Designing a nanobody against a DUF2794 protein

The target is a DUF2794 domain-containing protein from Elstera, or possibly one domain of it: MTGLIHLSDFRPNRHRVTFNRAELQEILNLYSRRVSRGEWRDYAIDMGNGVAMFSIFRSSFELPLYSIVKRASGRQTDYVLMSGRQKLRQERSLAELLAYLDARALSLVK

The starting nanobody, numbered sequentially rather than by an antibody scheme, is: QVQLVETGGGLVQPGGSLRLSCTASGFTLKSHIVTWYRQAPGKQRELVAVILVAYGLTNYTDSVRGRFTISRDNTKNMVYLQMNSLKPEDTAVYYCNVRAIGSWGQGTQVTVSS

Structure prediction before any mutation:
């Protein structure tokens, strides 16, 4: 049985985590490179205590293709790439996480 | 039931300006990424500009960067494309689109000619 990713699955509480403008710009830049190919159709941003999630959808399904998760990790933040319930990659740099996603998404399109 | 409508096209001389409008009915643009595409005769549609509507963040194809500005008015449920310094190669039918909606309108013709 496959479940949806919920913000409670990432539950560091106490700190508000959001994507800042620079981070959202990096994500939008990647999205714009992929939207022309028709796979990346929509997004959702969800925020809870300690976690922010940017999810990318194919329009015919409610499940995200990918979710980019920003979370507190001790005194620092990290970024997690999810597909379904599977963690694909974890990085302290959003740029490195997005580079991984970009390479993976290009490979799957072939 | 859900619809995107493009308006504001027309005939202008090189160096001129136009403002295109994208109006949504049946759904709210604020929760989406809105993309302007254009298609010249005999060519495939190409991306022109994109906006993450809720945050006002934008990106552009290189050939229009610095000349075109995509913007939004969430109170009117509208997205705009301000096109300045128009060139003949900008001649095309312009479409706004939200991929999650899955349909295209008829577009609005922009013709840049002396």
């Amino acid at each position: 049985m496959t479940g949806l990713i919920h913000l409670s699955d990432f539950r560091p509480n106490r700190h508000r985590v959001t994507f800042n403008r620079a981070e959202l710009q990096e994500i939008l830049n990647l999205y714009s490179r992929r939207v022309s190919r028709g796979e990346w159709r929509d997004y959702a941003i969800d925020m809870g205590n300690g976690v922010a999630m940017f999810s990318i959808f194919r329009s015919s399904f409610e499940l995200p293709l990918y979710s980019i998760v920003k979370r507190a990790s001790g005194r620092q933040t990290d970024y997690v790439l999810m597909s379904g319930r599977q963690k694909l990659r974890q990085e302290r740099s959003l740029a490195e996480l997005l580079a991984y996603l970009d390479a993976r998404a290009l490979s799957l399109v072939k | 039931q859900v619809q995107l409508v493009e308006t504001g096209g027309g005939l202008v001389q090189p160096g001129g300006s136009l403002r295109l409008s994208c109006t949504a009915s049946g759904f709210t643009l604020k929760s989406h990424i809105v993309t302007w595409y254009r298609q010249a005769p005999g060519k495939q549609r190409e991306l022109v500009a994109v906006i993450l509507v809720a945050y006002g963040l934008t990106n552009y194809t290189d050939s229009v960067r610095g000349r075109f500005t995509i913007s939004r008015d969430n109170t009117k449920n509208m997205v705009y494309l301000q096109m300045n310094s128009l060139k003949p190669e900008d001649t095309a039918v312009y479409y706004c689109n939200v991929r999650a909606i899955g349909s295209w309108g008829q577009g609005t013709q922009v013709t840049v000619s002396s």

Every structure and binding outcome here comes from computation, not experiment.

The first candidate is Ala54Val + Gly56Leu + Leu57Asn, all in the binder's CDR2. Ala54 and Gly56 only graze the target's Tyr43 and Arg21, respectively, while Leu57 rests against its Arg21 and Leu24. Against the starting design, our first incumbent, this is predicted to be a much poorer binder. No reliable pose emerges. A polar asparagine may suit that hydrophobic contact badly, or the enlarged neighbors may crowd the loop.

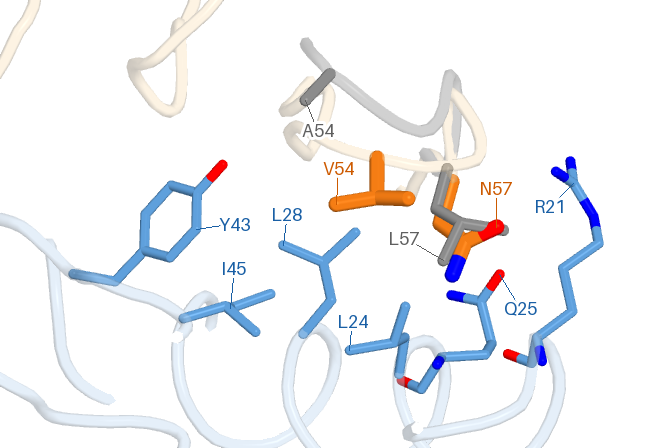
Leu57Asn and Ala54Val overlaid on the earlier pose near target Arg21, Leu24 and Tyr43, with old side chains gray, new ones orange and target residues blue. Throughout, dashed lines are the polar contacts of just the one model drawn; the text counts only contacts that most of the models share.

Next comes Ile33Val + Leu52Ser + Tyr55Leu. Ile33, in CDR1, contacts target Tyr31 and Tyr43, and Leu52 contacts target Leu28 and Tyr43. Tyr55 covers target Leu24 and Ile45, and its backbone hydrogen-bonds to target Arg21. This variant is predicted to bind far worse. Its placement is uncertain, but all three side chains shrink, probably leaving the hydrophobic surface underfilled.

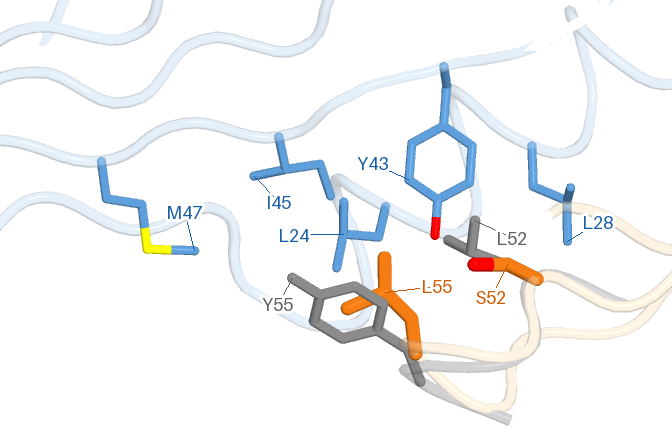
Tyr55Leu and Leu52Ser overlaid on the earlier pose near target Leu24, Leu28, Tyr43 and Ile45.

In Thr35Met + Arg99Gln, the original Thr35 has no steady contact. Arg99, in CDR3, hydrogen-bonds to the target backbone at Val35 and Ser36 and lies against target Arg41. The pair leaves the nanobody a stronger predicted binder and is carried forward. Met35 reaches target Val35. Gln99 gives up the Ser36 bond, but packs against Val35 and adds a backbone hydrogen bond to Arg41. New hydrophobic contact and the removal of a positive charge beside Arg41 could both contribute.

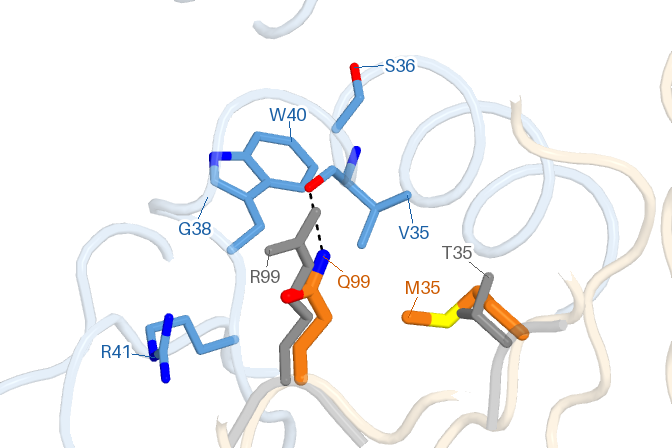
Arg99Gln and Thr35Met near target Val35, Ser36 and Arg41.

Met35Thr + Tyr55Gly alters the binder's contacts with target Val35 and with target Leu24 and Ile45. Relative to the incumbent, it makes the predicted interaction far weaker. No dependable pose results. The starting design docked with Thr35, so losing the ring at 55 is the likelier cause.

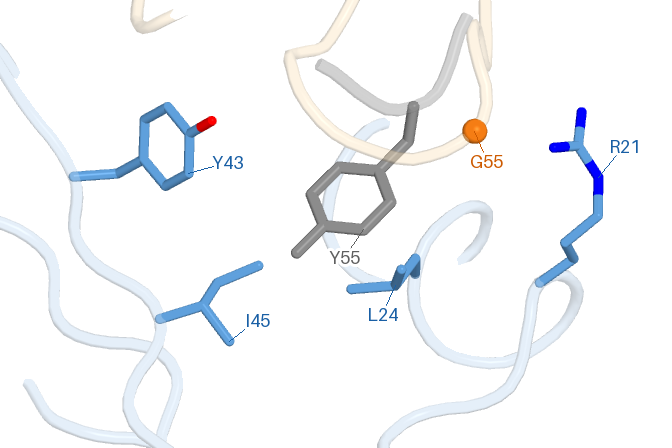
Tyr55Gly overlaid on the earlier pose near target Arg21, Leu24 and Ile45.

Val50Ile + Leu57Ile changes two CDR2 residues facing a target helix, Val50 at Leu28 and Leu57 at Arg21 and Leu24. Here the substitutions raise predicted binding, and the candidate becomes the incumbent. Ile50 also touches target Ser32, and Ile57 adds target Gln25 and Leu28. An extra carbon at 50 and a shifted branch at 57 plausibly fit the helix more closely.

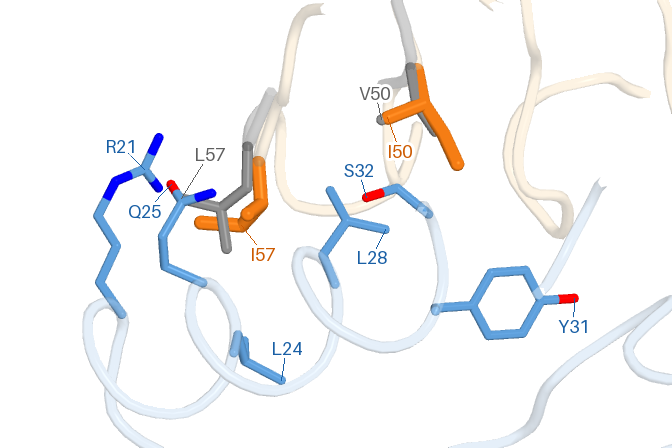
Leu57Ile and Val50Ile near target Leu24, Gln25, Leu28 and Ser32.

Ile57Leu + Gln99Arg restores two starting residues, replacing the isoleucine along the target helix and the glutamine bonded to target Val35 and Arg41. As for this pair, the binder ends up binding much worse in the prediction. Leu57 loses target Gln25 and Leu28, and Arg99 trades the glutamine's contacts for one with target Ala44. Either loss could matter.

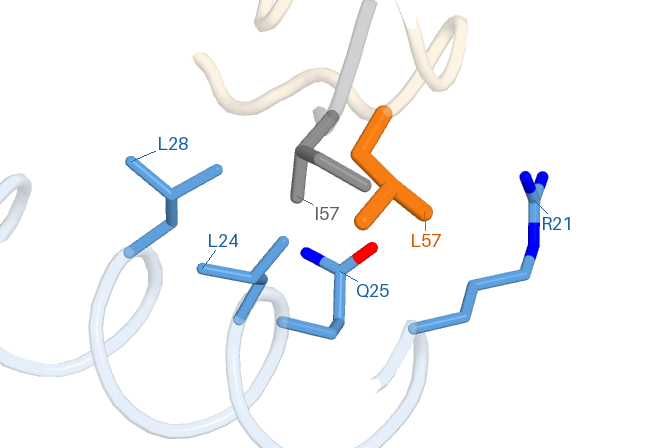
Ile57Leu near target Arg21, Leu24, Gln25 and Leu28.

Now take Lys30Gly + Leu52Phe + Thr58Asn. Lys30 brushes target Tyr43, Leu52 sits on target Leu28 and Tyr43, and the Thr58 backbone hydrogen-bonds to target Gln25. Against the incumbent, the result is a far poorer predicted binder. Gly30 loses contact, Asn58 keeps the bond, and Phe52 reaches further, to target Ile45 and Phe54. Although binder Ile33 gains a backbone bond to Tyr43, Tyr55 loses Ile45, and Gln99 and Ala100 each lose a hydrogen bond. The bulky ring may displace the rest of the binder.

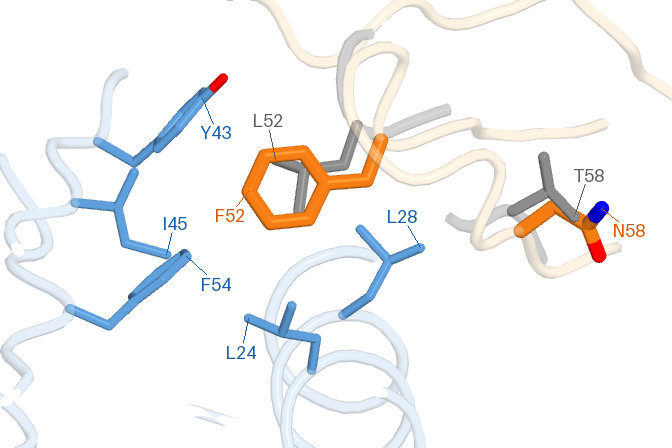
Leu52Phe and Thr58Asn, with target Leu28, Tyr43, Ile45 and Phe54.

Ile57Leu + Ala100Leu pairs the helix contact with CDR3's Ala100, which touches target Asp42 and makes a backbone-to-backbone hydrogen bond with target Arg41. This variant is expected to bind much worse. Leu57 again covers less helix, and Leu100 holds no steady contact, though binder Ser31 gains a backbone bond to target Tyr43. A large side chain at 100 may keep the backbones apart.

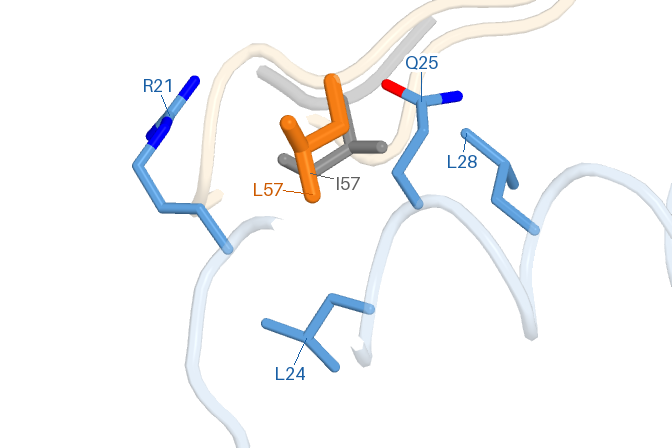
Ile57Leu beside target Arg21, Leu24, Gln25 and Leu28.

In Ser31Thr + Ile57Arg, the original Ser31 skims target Asp42 and Tyr43, while Ile57 spans the target helix from Arg21 to Leu28. The pair leaves a far weaker predicted binder. It has no trustworthy pose, perhaps because arginine brings positive charge next to Arg21 and onto a hydrophobic patch.

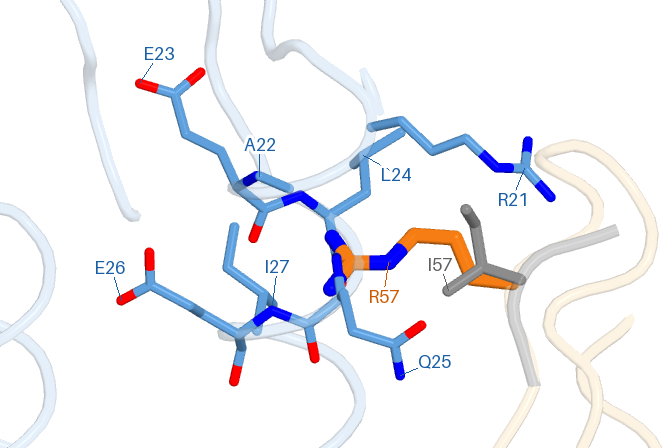
Ile57Arg overlaid on the earlier pose near target Arg21, Leu24 and Gln25.

Leu52Pro + Gly102His replaces the leucine on target Leu28 and Tyr43 and a CDR3 glycine that just reaches target Arg41. Relative to the incumbent, the computed interaction is much weaker. The binder cannot be placed with confidence. Proline has less reach than leucine and may also distort CDR2.

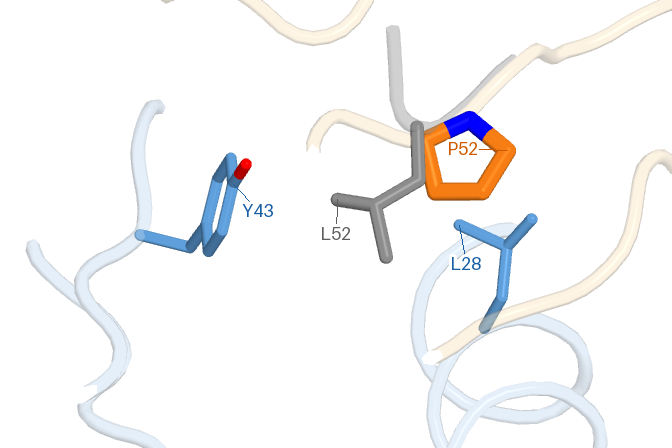
Leu52Pro overlaid on the earlier pose near target Leu28 and Tyr43.

Tyr55Arg + Asn59Asp + Ala100Pro involves the ring over target Leu24 and Ile45, an asparagine hydrogen-bonded to target Asn29 and Ser32, and the backbone link to target Arg41. Here predicted binding drops sharply. No clear pose forms, and each change is suspect: arginine charges a hydrophobic site, aspartate loses a side-chain donor, and proline lacks a backbone NH.

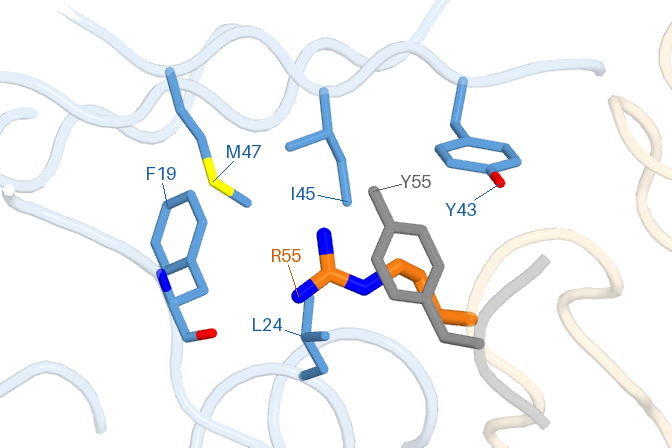
Tyr55Arg overlaid on the earlier pose near target Leu24, Tyr43 and Ile45.

Leu52Gln + Gly56Thr revisits the leucine on target Leu28 and Tyr43 and the glycine near target Arg21. With this pair, the binder is predicted to end up binding far worse. The pose is unresolved. Burying a polar amide is probably costly, and the loop may need glycine's flexibility.

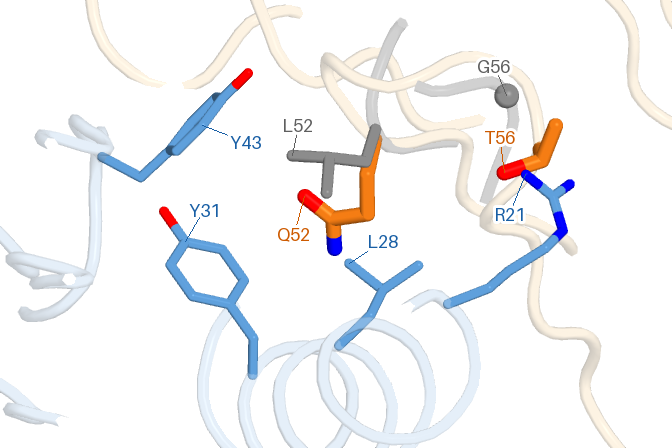
Leu52Gln and Gly56Thr overlaid on the earlier pose near target Arg21, Leu28 and Tyr43.

Ser31Leu + Ile33Val lies in CDR1, where Ser31 grazes target Asp42 and Tyr43 and Ile33 meets target Tyr31 and Tyr43. Against the incumbent, it gives a much poorer predicted binder. Yet Val33 retains both tyrosines and Leu31 still brushes Tyr43, so the contacts do not explain the drop.

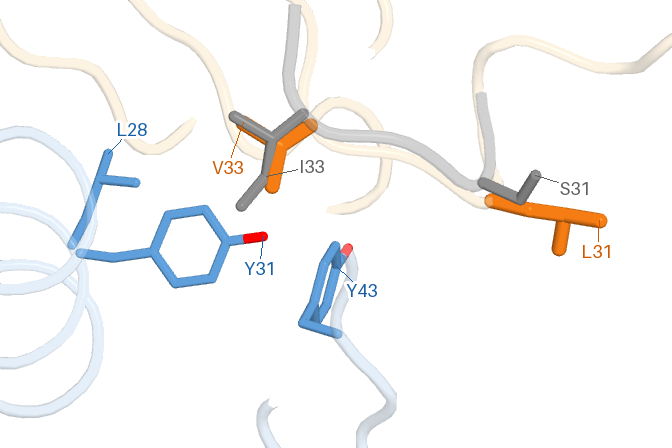
Ile33Val and Ser31Leu near target Leu28, Tyr31 and Tyr43.

Tyr55Met + Gln99Glu replaces the ring on target Leu24 and Ile45 and the amide bonded to target Val35. The variant is modelled as binding far worse. Met55 keeps only the backbone bond to target Arg21. Glu99 touches target Arg41 and Asp42 without glutamine's hydrogen bonds, and Ala100 loses its contacts. Binder Ser31 and Ile33 gain backbone bonds to target Tyr43, and Leu47 meets target Ser36, but these apparently cannot compensate.

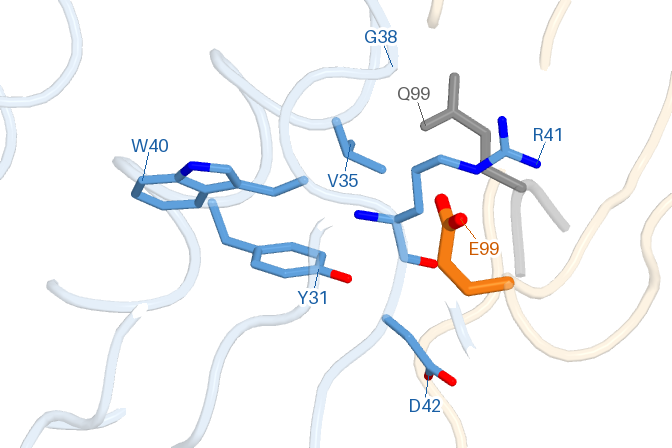
Gln99Glu near target Val35, Arg41 and Asp42.

Ile33Met + Gln99Glu changes the same glutamine along with the isoleucine on target Tyr31 and Tyr43. It leaves a much weaker predicted binder. Met33 adds target Leu28, and Glu99 forms a salt bridge with target Arg41. However, the hydrogen bonds from 99 and 100 disappear, as do the contacts of Met35 with target Val35 and Ile50 with target Ser32. Glutamate cannot donate to a backbone carbonyl as glutamine does, which may outweigh the charge pairing.

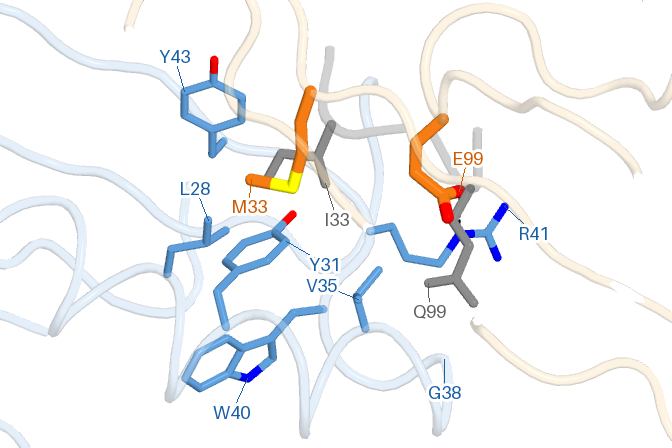
Gln99Glu and Ile33Met near target Tyr31, Val35, Arg41 and Tyr43.

Ile50Val + Gln99Arg reverts the residues on target Leu28 and Ser32 and on target Val35 and Arg41. Relative to the incumbent, it makes the predicted interaction far weaker. Val50 keeps both partners and binder Ile33 gains Leu28, whereas Arg99 packs against Val35 and Arg41 without hydrogen bonds. That points toward position 99, without isolating it.

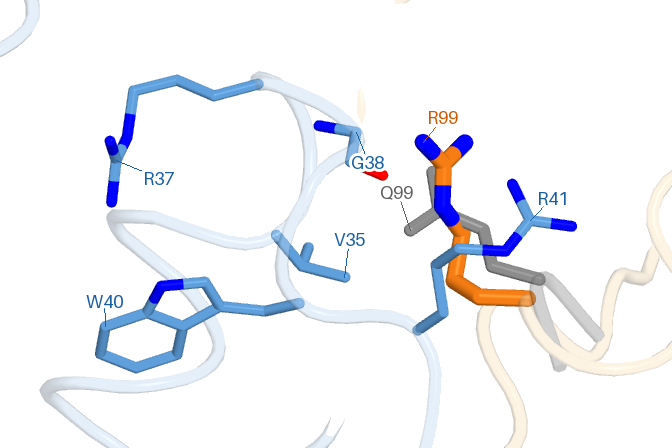
Gln99Arg near target Val35, Arg37 and Arg41.

Leu52Asp + Asn59Pro alters the packing on target Leu28 and Tyr43 and the hydrogen bonds to target Asn29 and Ser32. Here expected binding falls steeply. No convincing pose is found. Aspartate would bury a charge, and proline cannot supply asparagine's side-chain bonds.

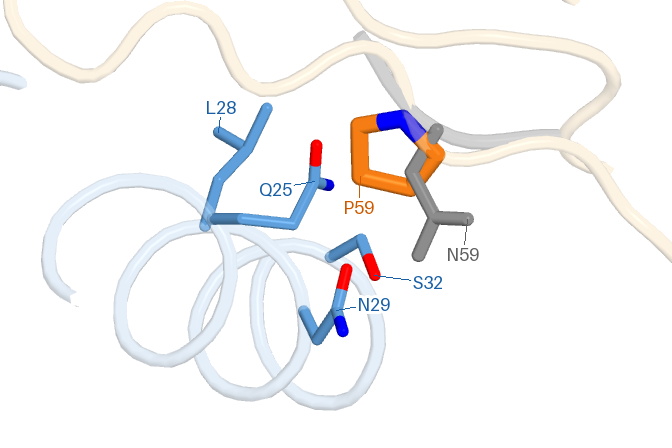
Asn59Pro overlaid on the earlier pose near target Asn29 and Ser32.

In Ile50Tyr + Ala100Asp, the outgoing residues contact target Leu28 and Ser32, and target Arg41 and Asp42, respectively. This binder ends up with much worse predicted binding. Its position is undetermined. Tyrosine may be too large against the helix, and aspartate may be repelled by Asp42.

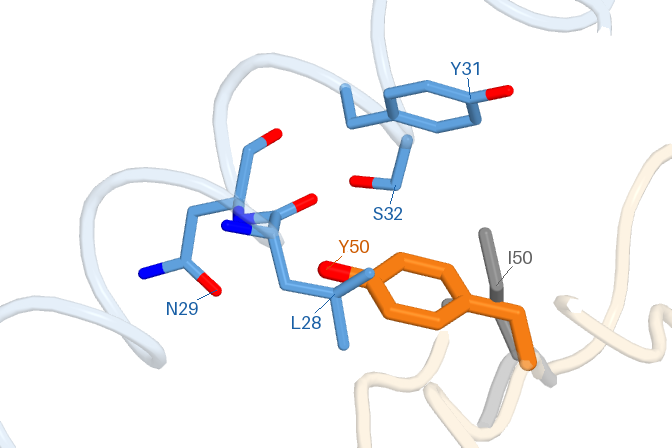
Ile50Tyr overlaid on the earlier pose near target Leu28, Tyr31 and Ser32.

Consider His32Lys + Met35Val + Tyr55Phe. His32, in CDR1, only brushes target Asp42 and Tyr43, Met35 touches target Val35, and Tyr55 covers target Leu24 and Ile45. Against the incumbent, this is predicted to be a better binder, and it takes over. Lys32 forms a salt bridge with Asp42, the binder's Val35 and Phe55 preserve their predecessors' contacts, and Leu52 gains target Leu24. The salt bridge is a plausible contributor, and the hydroxyl at 55 appears dispensable.

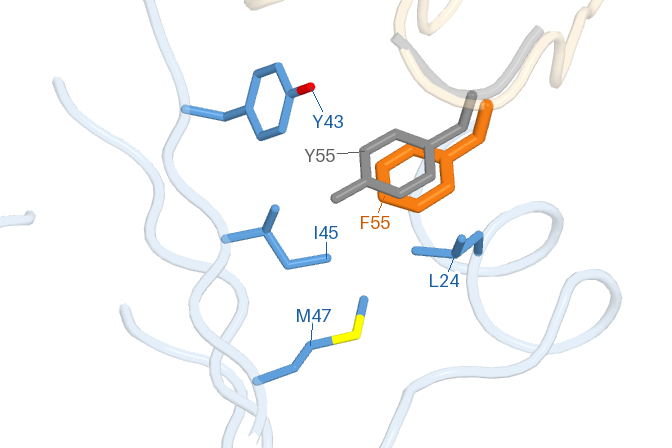
Tyr55Phe near target Leu24, Tyr43 and Ile45.

That candidate is the best overall, with a confidently modelled interface and far better predicted binding than the start. It carries His32Lys + Thr35Val + Val50Ile + Tyr55Phe + Leu57Ile + Arg99Gln: QVQLVETGGGLVQPGGSLRLSCTASGFTLKSKIVVWYRQAPGKQRELVAIILVAFGITNYTDSVRGRFTISRDNTKNMVYLQMNSLKPEDTAVYYCNVQAIGSWGQGTQVTVSS

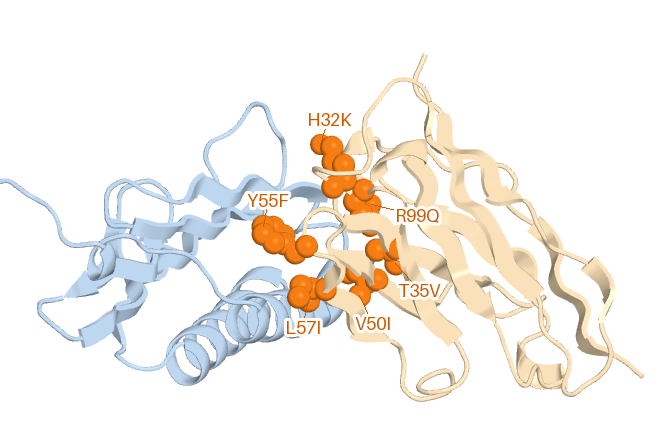
The final complex, with the target pale blue, the binder pale orange and side chains that differ from the start as orange spheres.

Since every candidate combines substitutions, single-position preferences remain inferences. The predictions favor closely fitted hydrophobic side chains over the target's Leu24, Leu28, Tyr31, Tyr43 and Ile45: isoleucine at binder positions 33, 50 and 57, leucine at 52 and an aromatic ring at 55. Valine or methionine at binder position 35 covers target Val35.

Around that core, they favor binder Lys32 opposite target Asp42, Asn59 bonding to target Asn29 and Ser32, neutral Gln99 bonding to the target backbone at Val35, and a small Ala100 beside target Arg41. They disfavor polar or charged residues in the hydrophobic core, large rings at 50 or 52, either charge at 99, prolines at contact positions, and new contacts gained at the expense of CDR3's hydrogen bonds.